# Fitting a helical minibinder to the recombinase XerC

The surface that this binder covers on the bacterial tyrosine recombinase XerC is built from several helices and nearby loops. It is rich in arginine and lysine, with nonpolar patches of proline, isoleucine and aromatic residues among the charges. The binder is a strongly acidic, 65-residue protein that lays two helices across it.

Target sequence: MANIRSLPSGNWNAQVRLRGTPPQSKTFPTQALAQAWADQLEAVTKTHQTHTLYTLGVTYCETMLKGKGSYDHAIKIVDQLFAAFPQSIHDITPQLVNDFKLKRLQTVKPATCRIQLAFMSRFFRFAKRGLLIDIHNPVSDIALPKPDKSSDKVISAGELRQLLNKLSPTMALIVELAYETAMRRSEILKLTTQCLHLDERIADVVDGKNGTRSVPLTMRAIELLKEAQRLALANKAHRGRLFIVTPHAVSQAVRLARNKAGLDCSVRLHQLRHTRITNVAKKGFNNAQIMIVSGHRDTRSVARYSHLNAKDVLHLID

Starting binder: SEELREAERQYQDAKNNVILYIDLEADDDDDDDDDDEWFEDALDDLDEAKEEFKKELKEEEEKEQ

A model of the two together, with the target as the first chain:
């Protein structure tokens, strides 16, 4: 229990009594700083002082990754993270994680840095949820690296046909649906029969971070969804879901198909969504209408698709 | 040769990163909508590393002739 008191100087004193330690006290210029110090000191004593990224990382790998193909590689990443952060997990700040990110990006590609940070983030979540340690995840407070392979490529109808011809029937439905609707991979894979309102030409998509939205459907998208329903019914093995594939399996299928078709490396699942949004923008949709199609919540997020030049608007300004 | 061995290490590391992405997907209930671009970047990194390894292997075989 912390004792916080004001002093004649205008400063504030915090005194903390912890089981098994002498009382500690410190003086601060504000009550808020005194209280924060006391809270942090009490939280540190309540949690396990011997936990490091090594102990968490090894425990995570043995609990979650034992017997999987990534295990040996994951242990090497644990060693690298511990070398960068040998201190107690309670002493790892967002600033230290951001400094690691910036340094790591000098020697590895952004996707490699991203997975190492995501892995570190899982150690903190595992500590909190699996070991019930009262700790804040410092990775959650930093900006993750940006993808370095972004492209404004618009996939042509010919390229789409070549891609679809190299895909299994299920993967072809998913890929063409992304092209027709601009849905994210996660939105497509979460679709259920109950989400579909085909007579109204909409589908309700549920995305955990952004809530729900209604996606307008082209006539082609409706055909694709009817076929997906027929295949899902024939398989009988799902809880209303249209597609029983993992998210990463879809992305890997697209990569393999584009390579077999001899298509450019910018032909990716994300690029199908970009292509649809670009094509909608070219039809003269305003930013609010584009946001309905794309599910973006901020007009700045759709600005990249409004690459009209002055000549494109001459007829409107009179 | 050292160039060939480094290219092989880079190829193996890129492959192992893809496997780690896949293994972490199986355990992630807090999926982020933007994570698919990162996996696609990792797949492209793998393709690039594979092509560099094939290039170095071909060059090494030509030197031995």
């Amino acid at each position: 229990m912390a004792n916080i008191r004001s002093l004649p100087s205008g400063n504030w004193n915090a005194q903390v009594r912890l089981r098994g330690t002498p009382p500690q006290s410190k003086t601060f210029p504000t009550q808020a700083l005194a209280q924060a110090w006391a809270d942090q000191l009490e939280a540190v004593t309540k949690t396990h002082q011997t936990h490091t990224l090594y102990t968490l990382g090894v425990t995570y790998c043995e609990t979650m990754l034992k017997g999987k193909g990534s295990y040996d590689h994951a242990i090497k990443i644990v060693d690298q993270l511990f070398a960068a952060f040998p201190q107690s997990i309670h002493d790892i700040t967002p600033q230290l994680v951001n400094d690691f990110k910036l340094k790591r990006l000098q020697t590895v590609k952004p996707a490699t840095c991203r997975i190492q940070l995501a892995f570190m983030s899982r150690f903190f979540r595992f500590a909190k949820r699996g070991l019930l340690i009262d700790i804040h995840n410092p990775v959650s407070d930093i900006a993750l690296p940006k993808p370095d392979k972004s492209s404004d490529k618009v996939i042509s109808a010919g390229e789409l046909r070549q891609l679809l011809n190299k895909l299994s029937p299920t993967m072809a439905l998913i890929v063409e649906l992304a092209y027709e609707t601009a849905m994210r991979r996660s939105e497509i894979l979460k679709l259920t029969t109950q989400c579909l309102h085909l007579d109204e030409r909409i589908a309700d998509v549920v995305d955990g971070k952004n809530g729900t939205r209604s996606v307008p459907l082209t006539m082609r998208a409706i055909e694709l969804l009817k076929e997906a329903q027929r295949l899902a019914l024939a398989n009988k093995a799902h809880r209303g879901r249209l597609f029983i594939v993992t998210p990463h399996a879809v992305s890997q299928a697209v990569r393999l198909a584009r390579n077999k078709a001899g298509l450019d490396c910018s032909v990716r699942l994300h690029q199908l969504r970009h292509t649809r949004i670009t094509n909608v923008a070219k039809k003269g949709f305003n930013n609010a209408q584009i946001m309905i199609v794309s599910g973006h919540r901020d007009t700045r997020s759709v600005a990249r698709y409004s690459h009209l030049n002055a000549k494109d608007v001459l007829h409107l300004i009179d | 040769s050292e160039e060939l061995r480094e290219a092989e290490r880079q190829y193996q590391d890129a492959k192992n990163n893809v496997i780690l992405y896949i293994d972490l997907e199986a355990d992630d209930d807090d999926d982020d909508d933007d994570d698919d671009e990162w996996f696609e970047d990792a797949l492209d990194d793998l393709d690039e590393a594979k092509e560099e390894f094939k290039k170095e292997l071909k060059e090494e075989e030509e030197k031995e002739q």

All structures and outcomes here are computed, not measured, and come from assessing predicted interfaces. Each variant is made from, and compared with, the best design so far, called the reference.

## 1. Tyr21Trp

With Tyr21Trp on the binder, predicted affinity roughly matches that of the reference. Tyr21, in the first helix, rests on target Ile115 and hydrogen-bonds to the backbone of target Ala111. Tryptophan gives up that bond but lies against both Ile115 and Arg114 of the target. The hydroxyl thus seems dispensable when a larger ring takes over. The starting design remains the reference.

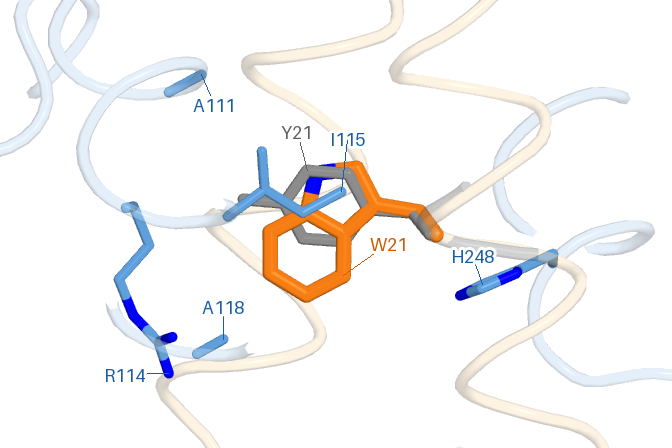
Tyr21Trp, with the old side chain in gray, the new one in orange, and target residues including Ala111, Arg114 and Ile115 in blue. In every panel, a dashed line is a polar contact in that particular model; the text counts only contacts that most of the models share.

## 2. Tyr21Glu + Asp45Glu

The predicted binding outcome for Tyr21Glu + Asp45Glu is a loss. Binder Glu21 trades the bond to target Ala111 for a salt bridge with target Arg114. In the second helix, Glu45 hydrogen-bonds to target Ala111 and Thr112 but abandons the aspartate's salt bridges to Lys109 and Lys149. The new polar contacts may not repay the lost ring and ion pairs, though neither change can be blamed alone.

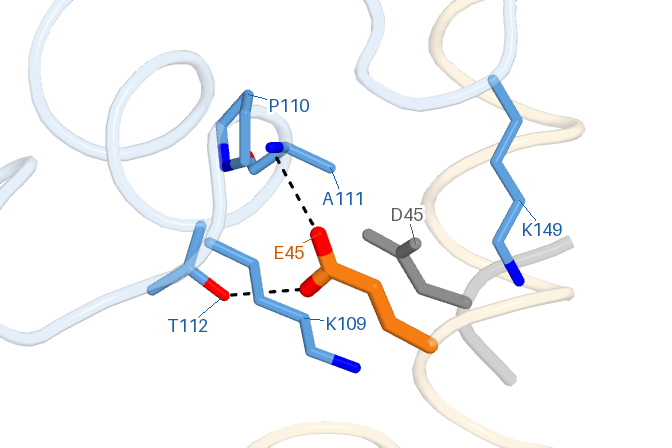
Asp45Glu beside target Lys109, Ala111, Thr112 and Lys149.

## 3. Asp41Tyr

With Asp41Tyr included, the binder is expected to outbind the reference. Asp41, in the second helix, forms a salt bridge with target Arg268 and bonds to the backbone of target Asp148, but sits close to that residue's negative charge. Tyrosine instead nestles among target Pro147, Lys149, Ser150, Arg268 and His270. Broader packing and relief from repulsion probably outweigh the lost polar bonds. This variant becomes the reference.

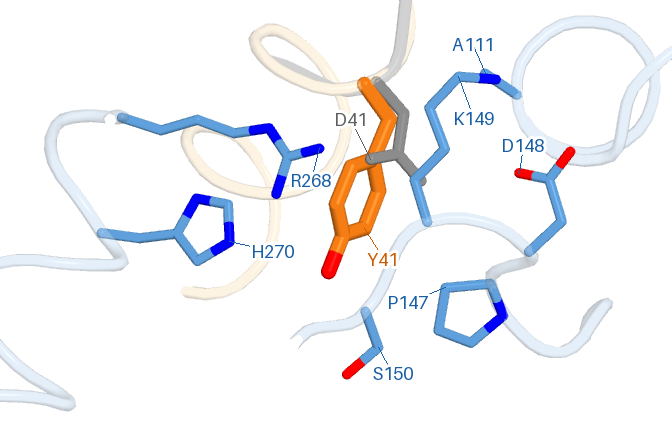
Asp41Tyr among target Pro147, Asp148, Lys149, Ser150, Arg268 and His270.

## 4. Phe39Tyr + Tyr41Asp

For Phe39Tyr + Tyr41Asp, modelled binding gets worse. Binder Tyr39 stays against target His248 and Ser251, adds a hydrogen bond to the histidine, and exchanges target Gln252 for Arg185. Restoring binder Asp41 recovers the bridge to target Arg268, along with the like-charge encounter at Asp148. Given the previous variant, this reversal plausibly explains the loss, leaving the effect of Tyr39 unresolved.

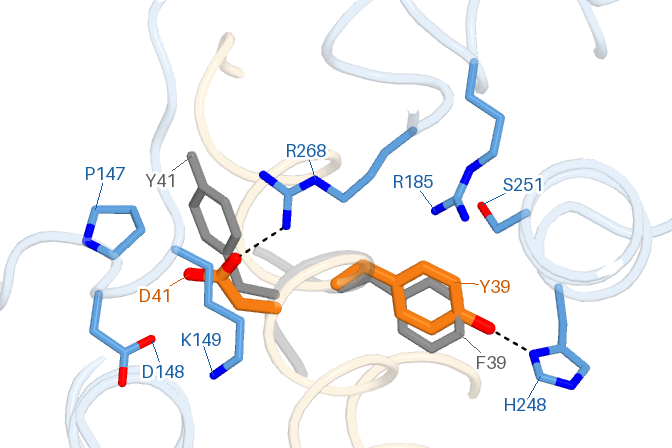
Phe39Tyr + Tyr41Asp with target Asp148, Arg185, His248, Ser251 and Arg268.

## 5. Asp29Gly + Asp36Gln

The interface of Asp29Gly + Asp36Gln is predicted to be better than that of the reference. Position 29, in the binder's loop, has no stable target contact before or after, and position 36, in the second helix, leans on target Arg185 either way. These contacts do not explain the gain. Binder Asp31 does acquire a salt bridge with Arg185, perhaps because glycine loosens the loop or because fewer acids crowd together. Both changes are carried forward in the new reference.

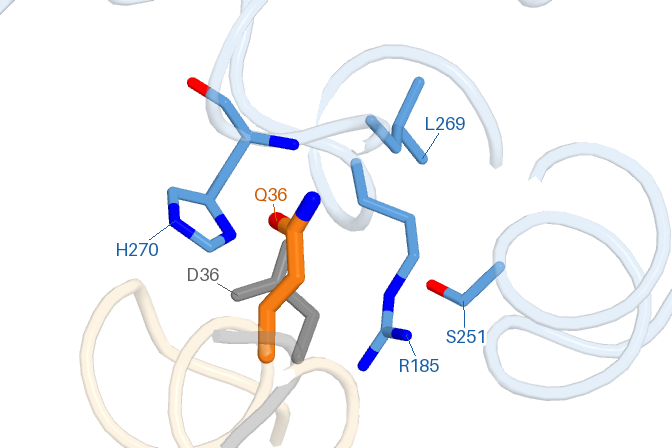
Asp36Gln near target Arg185, Ser251, Leu269 and His270.

## 6. Asp33Glu + Trp38Asp

Asp33Glu + Trp38Asp lowers predicted affinity relative to the reference. Binder Glu33 preserves the salt bridges to target Arg184 and Arg273. Trp38, in the second helix, spans target Pro110, Ala111 and Arg114 and the loop from Pro145 to Pro147, whereas aspartate offers only a salt bridge to Arg114. Prolines make good partners for aromatic faces, so the missing ring is the likelier cause.

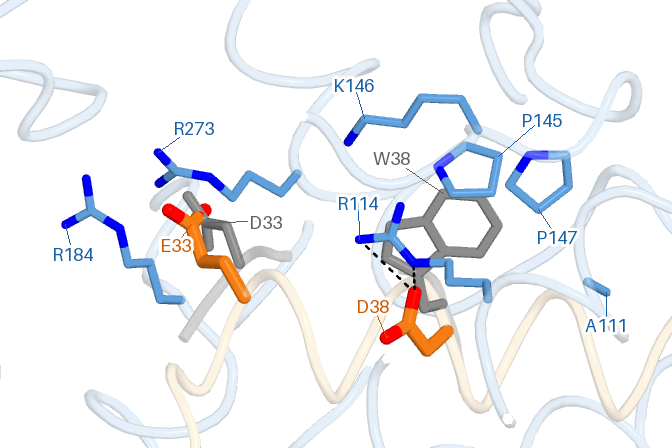
Asp33Glu + Trp38Asp with target Arg114, Pro145, Pro147, Arg184 and Arg273.

## 7. Phe39Pro + Asp47Pro

Against the reference, the computed outcome for Phe39Pro + Asp47Pro is a large loss. Binder Phe39 covers target His248, Ser251 and Gln252, while binder Asp47 pairs with target Arg255 and Arg258 and hydrogen-bonds to Asn259. The prolines merely graze target Arg185 and Arg255, respectively. Because proline lacks the backbone amide hydrogen that a helix relies on, the changes may also destabilize the second helix.

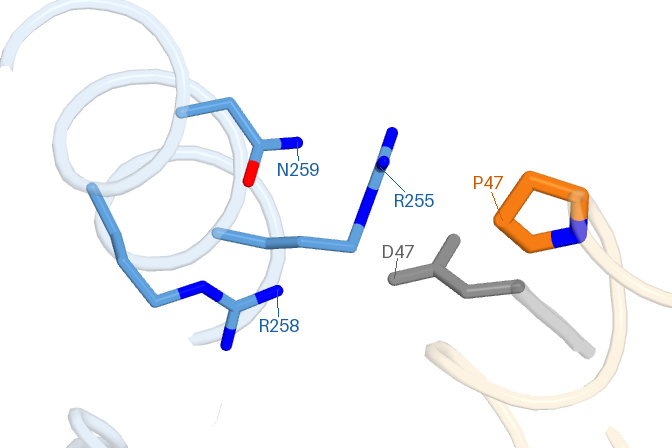
Asp47Pro beside target Arg255, Arg258 and Asn259.

## 8. Ala42Tyr

A binder carrying Ala42Tyr is expected to fall far short of the reference. Ala42, in the second helix, only brushes target Ala111. Tyrosine presses on target Ala111 and Ile115 and bonds to their backbones, but the first helix suffers: binder Asn17 and Tyr21 lose their hydrogen bonds to target Thr112 and Ala111, and binder Leu24 leaves Ile115. The ring appears to act as a wedge where there is little spare room.

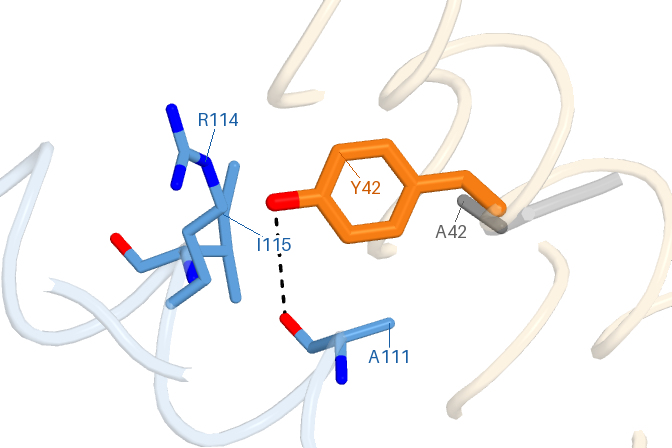
Ala42Tyr with target Ala111, Arg114 and Ile115.

## 9. Leu20Arg + Glu48Trp

With Leu20Arg + Glu48Trp, predicted binding gets much worse. In the reference, binder Leu20 sits against target Ser70, His73 and Ile115, and binder Glu48 bridges to target Lys109 and Lys149. The variant cannot be placed reliably on the target, so its contacts are unknown. Putting a positive charge in a partly nonpolar site and removing an acid from beside lysines could both contribute.

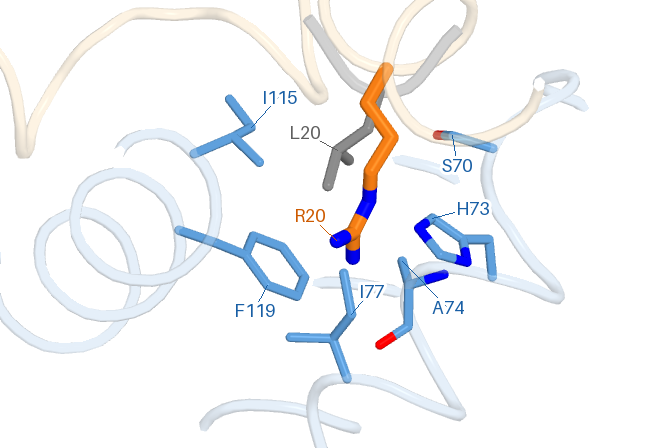
Leu20Arg, with the variant laid onto the reference's pose, near target Ser70, His73, Ile77 and Ile115.

## 10. Trp38Lys

The modelled interface for Trp38Lys is far worse than that of the reference. Lysine touches target Leu144 but retains none of the tryptophan's packing across the proline-rich patch. Binder Asn17, Tyr21 and Leu24 again lose contacts with target Thr112, Ala111 and Ile115. This single change isolates position 38 and suggests that its ring helps seat both helices.

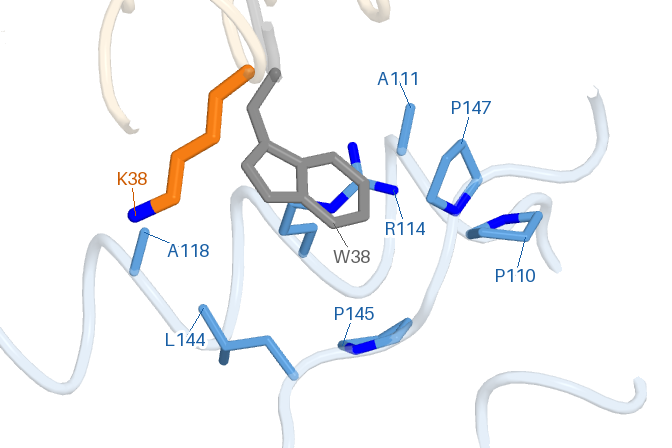
Trp38Lys among target Pro110, Arg114, Leu144, Pro145 and Pro147.

## 11. Asp28Tyr + Tyr41Glu

With Asp28Tyr + Tyr41Glu on the binder, computed affinity decreases. At the end of the first helix, Tyr28 forfeits the salt bridge to target Arg122 and finds no lasting partner. Binder Glu41 bonds to the backbone of target Asp148 and Lys149, but loses the ring's packing with target Ser150, Arg268 and His270 and returns a negative charge to the vicinity of Asp148. This fits the earlier preference for tyrosine over an acid, although either change may be responsible.

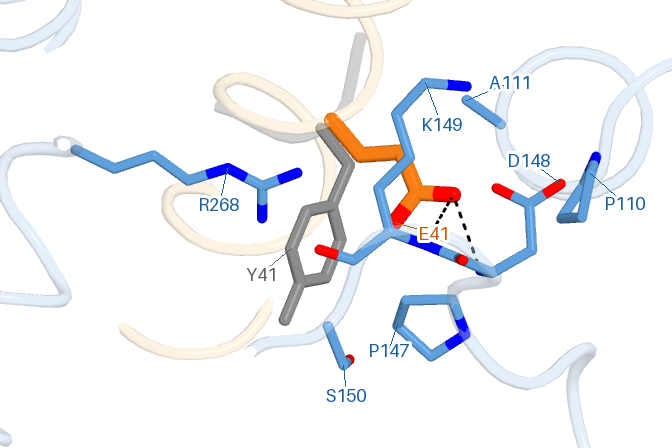
Tyr41Glu beside target Pro147, Asp148, Lys149, Ser150 and Arg268.

## 12. Gln36Glu + Trp38Tyr

Compared with the reference, Gln36Glu + Trp38Tyr is a predicted loss. Binder Glu36 stays on target Arg185 and adds hydrogen bonds to its backbone and to Ser186. Binder Tyr38 keeps contact with target Ala111, Arg114 and Pro147 and bonds to the backbone of Pro145, but no longer reaches Pro110 or Lys146. The smaller ring may cover the patch too sparsely, though a cost from the added acid cannot be excluded.

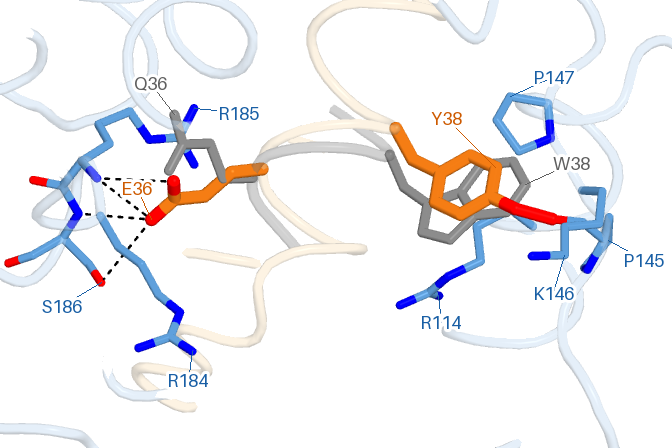
Gln36Glu + Trp38Tyr with target Arg114, Pro145, Pro147, Arg185 and Ser186.

## 13. Asp27Val

With Asp27Val included, the binder is expected to track the reference closely. Asp27, late in the first helix, hydrogen-bonds to target Tyr60 and touches Met64. Valine loses the bond but meets both Met64 and Leu65 of the target, and binder Leu24 also reaches Leu65. Nonpolar contact seems to substitute about evenly for the polar one. The reference keeps Asp27.

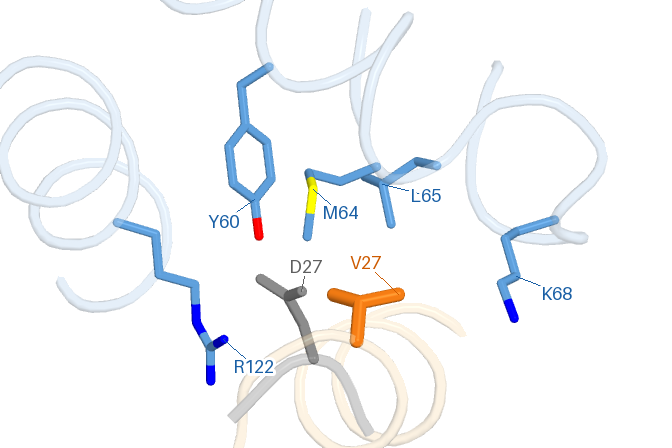
Asp27Val near target Tyr60, Met64 and Leu65.

## 14. Leu24Phe

When it comes to Leu24Phe, predicted binding gets worse. Leu24, in the first helix, fits among target Tyr60, Ile115, Phe119 and Arg122. Phenylalanine preserves most of this, including the backbone hydrogen bond to Arg122, while exchanging target Tyr60 for Ala118. So modest a shift does not clearly explain the loss, but branched leucine may suit the site's shape better than a flat ring.

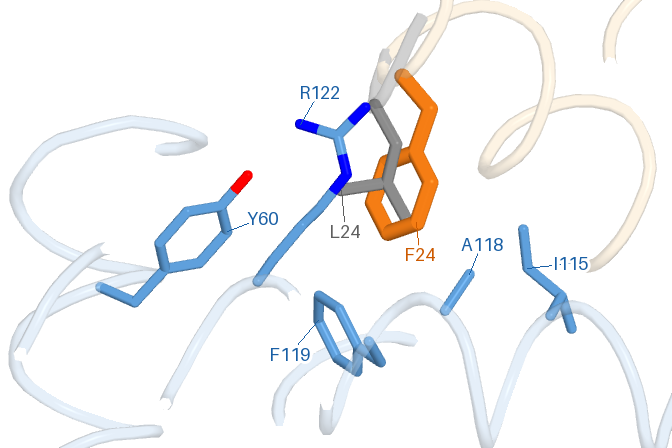
Leu24Phe among target Tyr60, Ile115, Ala118, Phe119 and Arg122.

## 15. Tyr21Gln + Asp45Ile

The interface for Tyr21Gln + Asp45Ile is predicted to be far worse than that of the reference. Binder Gln21 still meets target Ile115 but drops the bond to Ala111. Binder Ile45 only skims target Lys109 and Ala111 and cannot keep the salt bridge to Lys149. Binder Asn17, Leu20 and Ile22 also lose contacts, suggesting that the first helix sits less well. The share of each change is unknown.

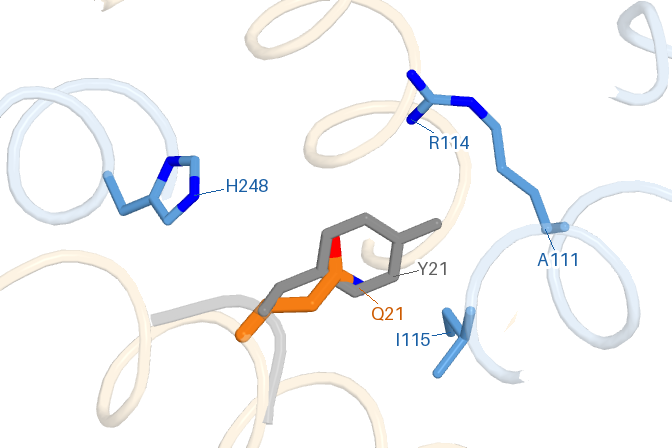
Tyr21Gln with target Ala111, Arg114, Ile115 and His248.

## The final design and what XerC asks of a binder

The best design is variant 5, which carries Asp29Gly + Asp36Gln + Asp41Tyr. It is predicted to bind far better than the starting design, and its interface is modelled with confidence.

Final binder: SEELREAERQYQDAKNNVILYIDLEADDGDDDDDDQEWFEYALDDLDEAKEEFKKELKEEEEKEQ

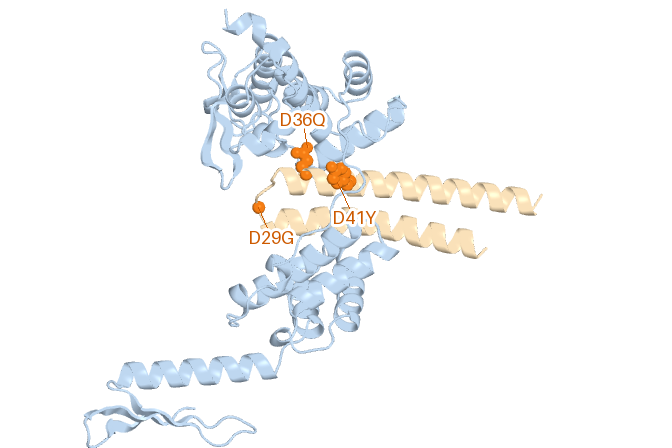
The whole final complex, with the target in pale blue, the binder in pale orange, and the side chains that differ from the start as orange spheres.

The predictions favor aromatic anchors set among acids. On the binder's second helix, the best-supported choices are tryptophan at 38, across the target's proline-rich patch, and tyrosine at 41, where an acid would face target Asp148. On the first helix, leucine is preferred to phenylalanine at 24, position 21 accepts tyrosine or tryptophan, and position 27 accepts aspartate or valine.

Binder Leu20 and Phe39 supply further packing, and acids at 28, 45, 47 and 48 pair with the target's arginines and lysines, although these positions are tested only in double changes. Likewise, Gly29 and Gln36 are favored together, with no separate evidence for either.

The predictions argue against bulk at binder position 42, charged residues at 38, acids at 41 and prolines within the second helix. Even on so basic a surface, they favor a well-seated ring over a salt bridge at the anchor sites, and they disfavor new contacts that come at the expense of the first helix's hold around target Ala111 and Ile115.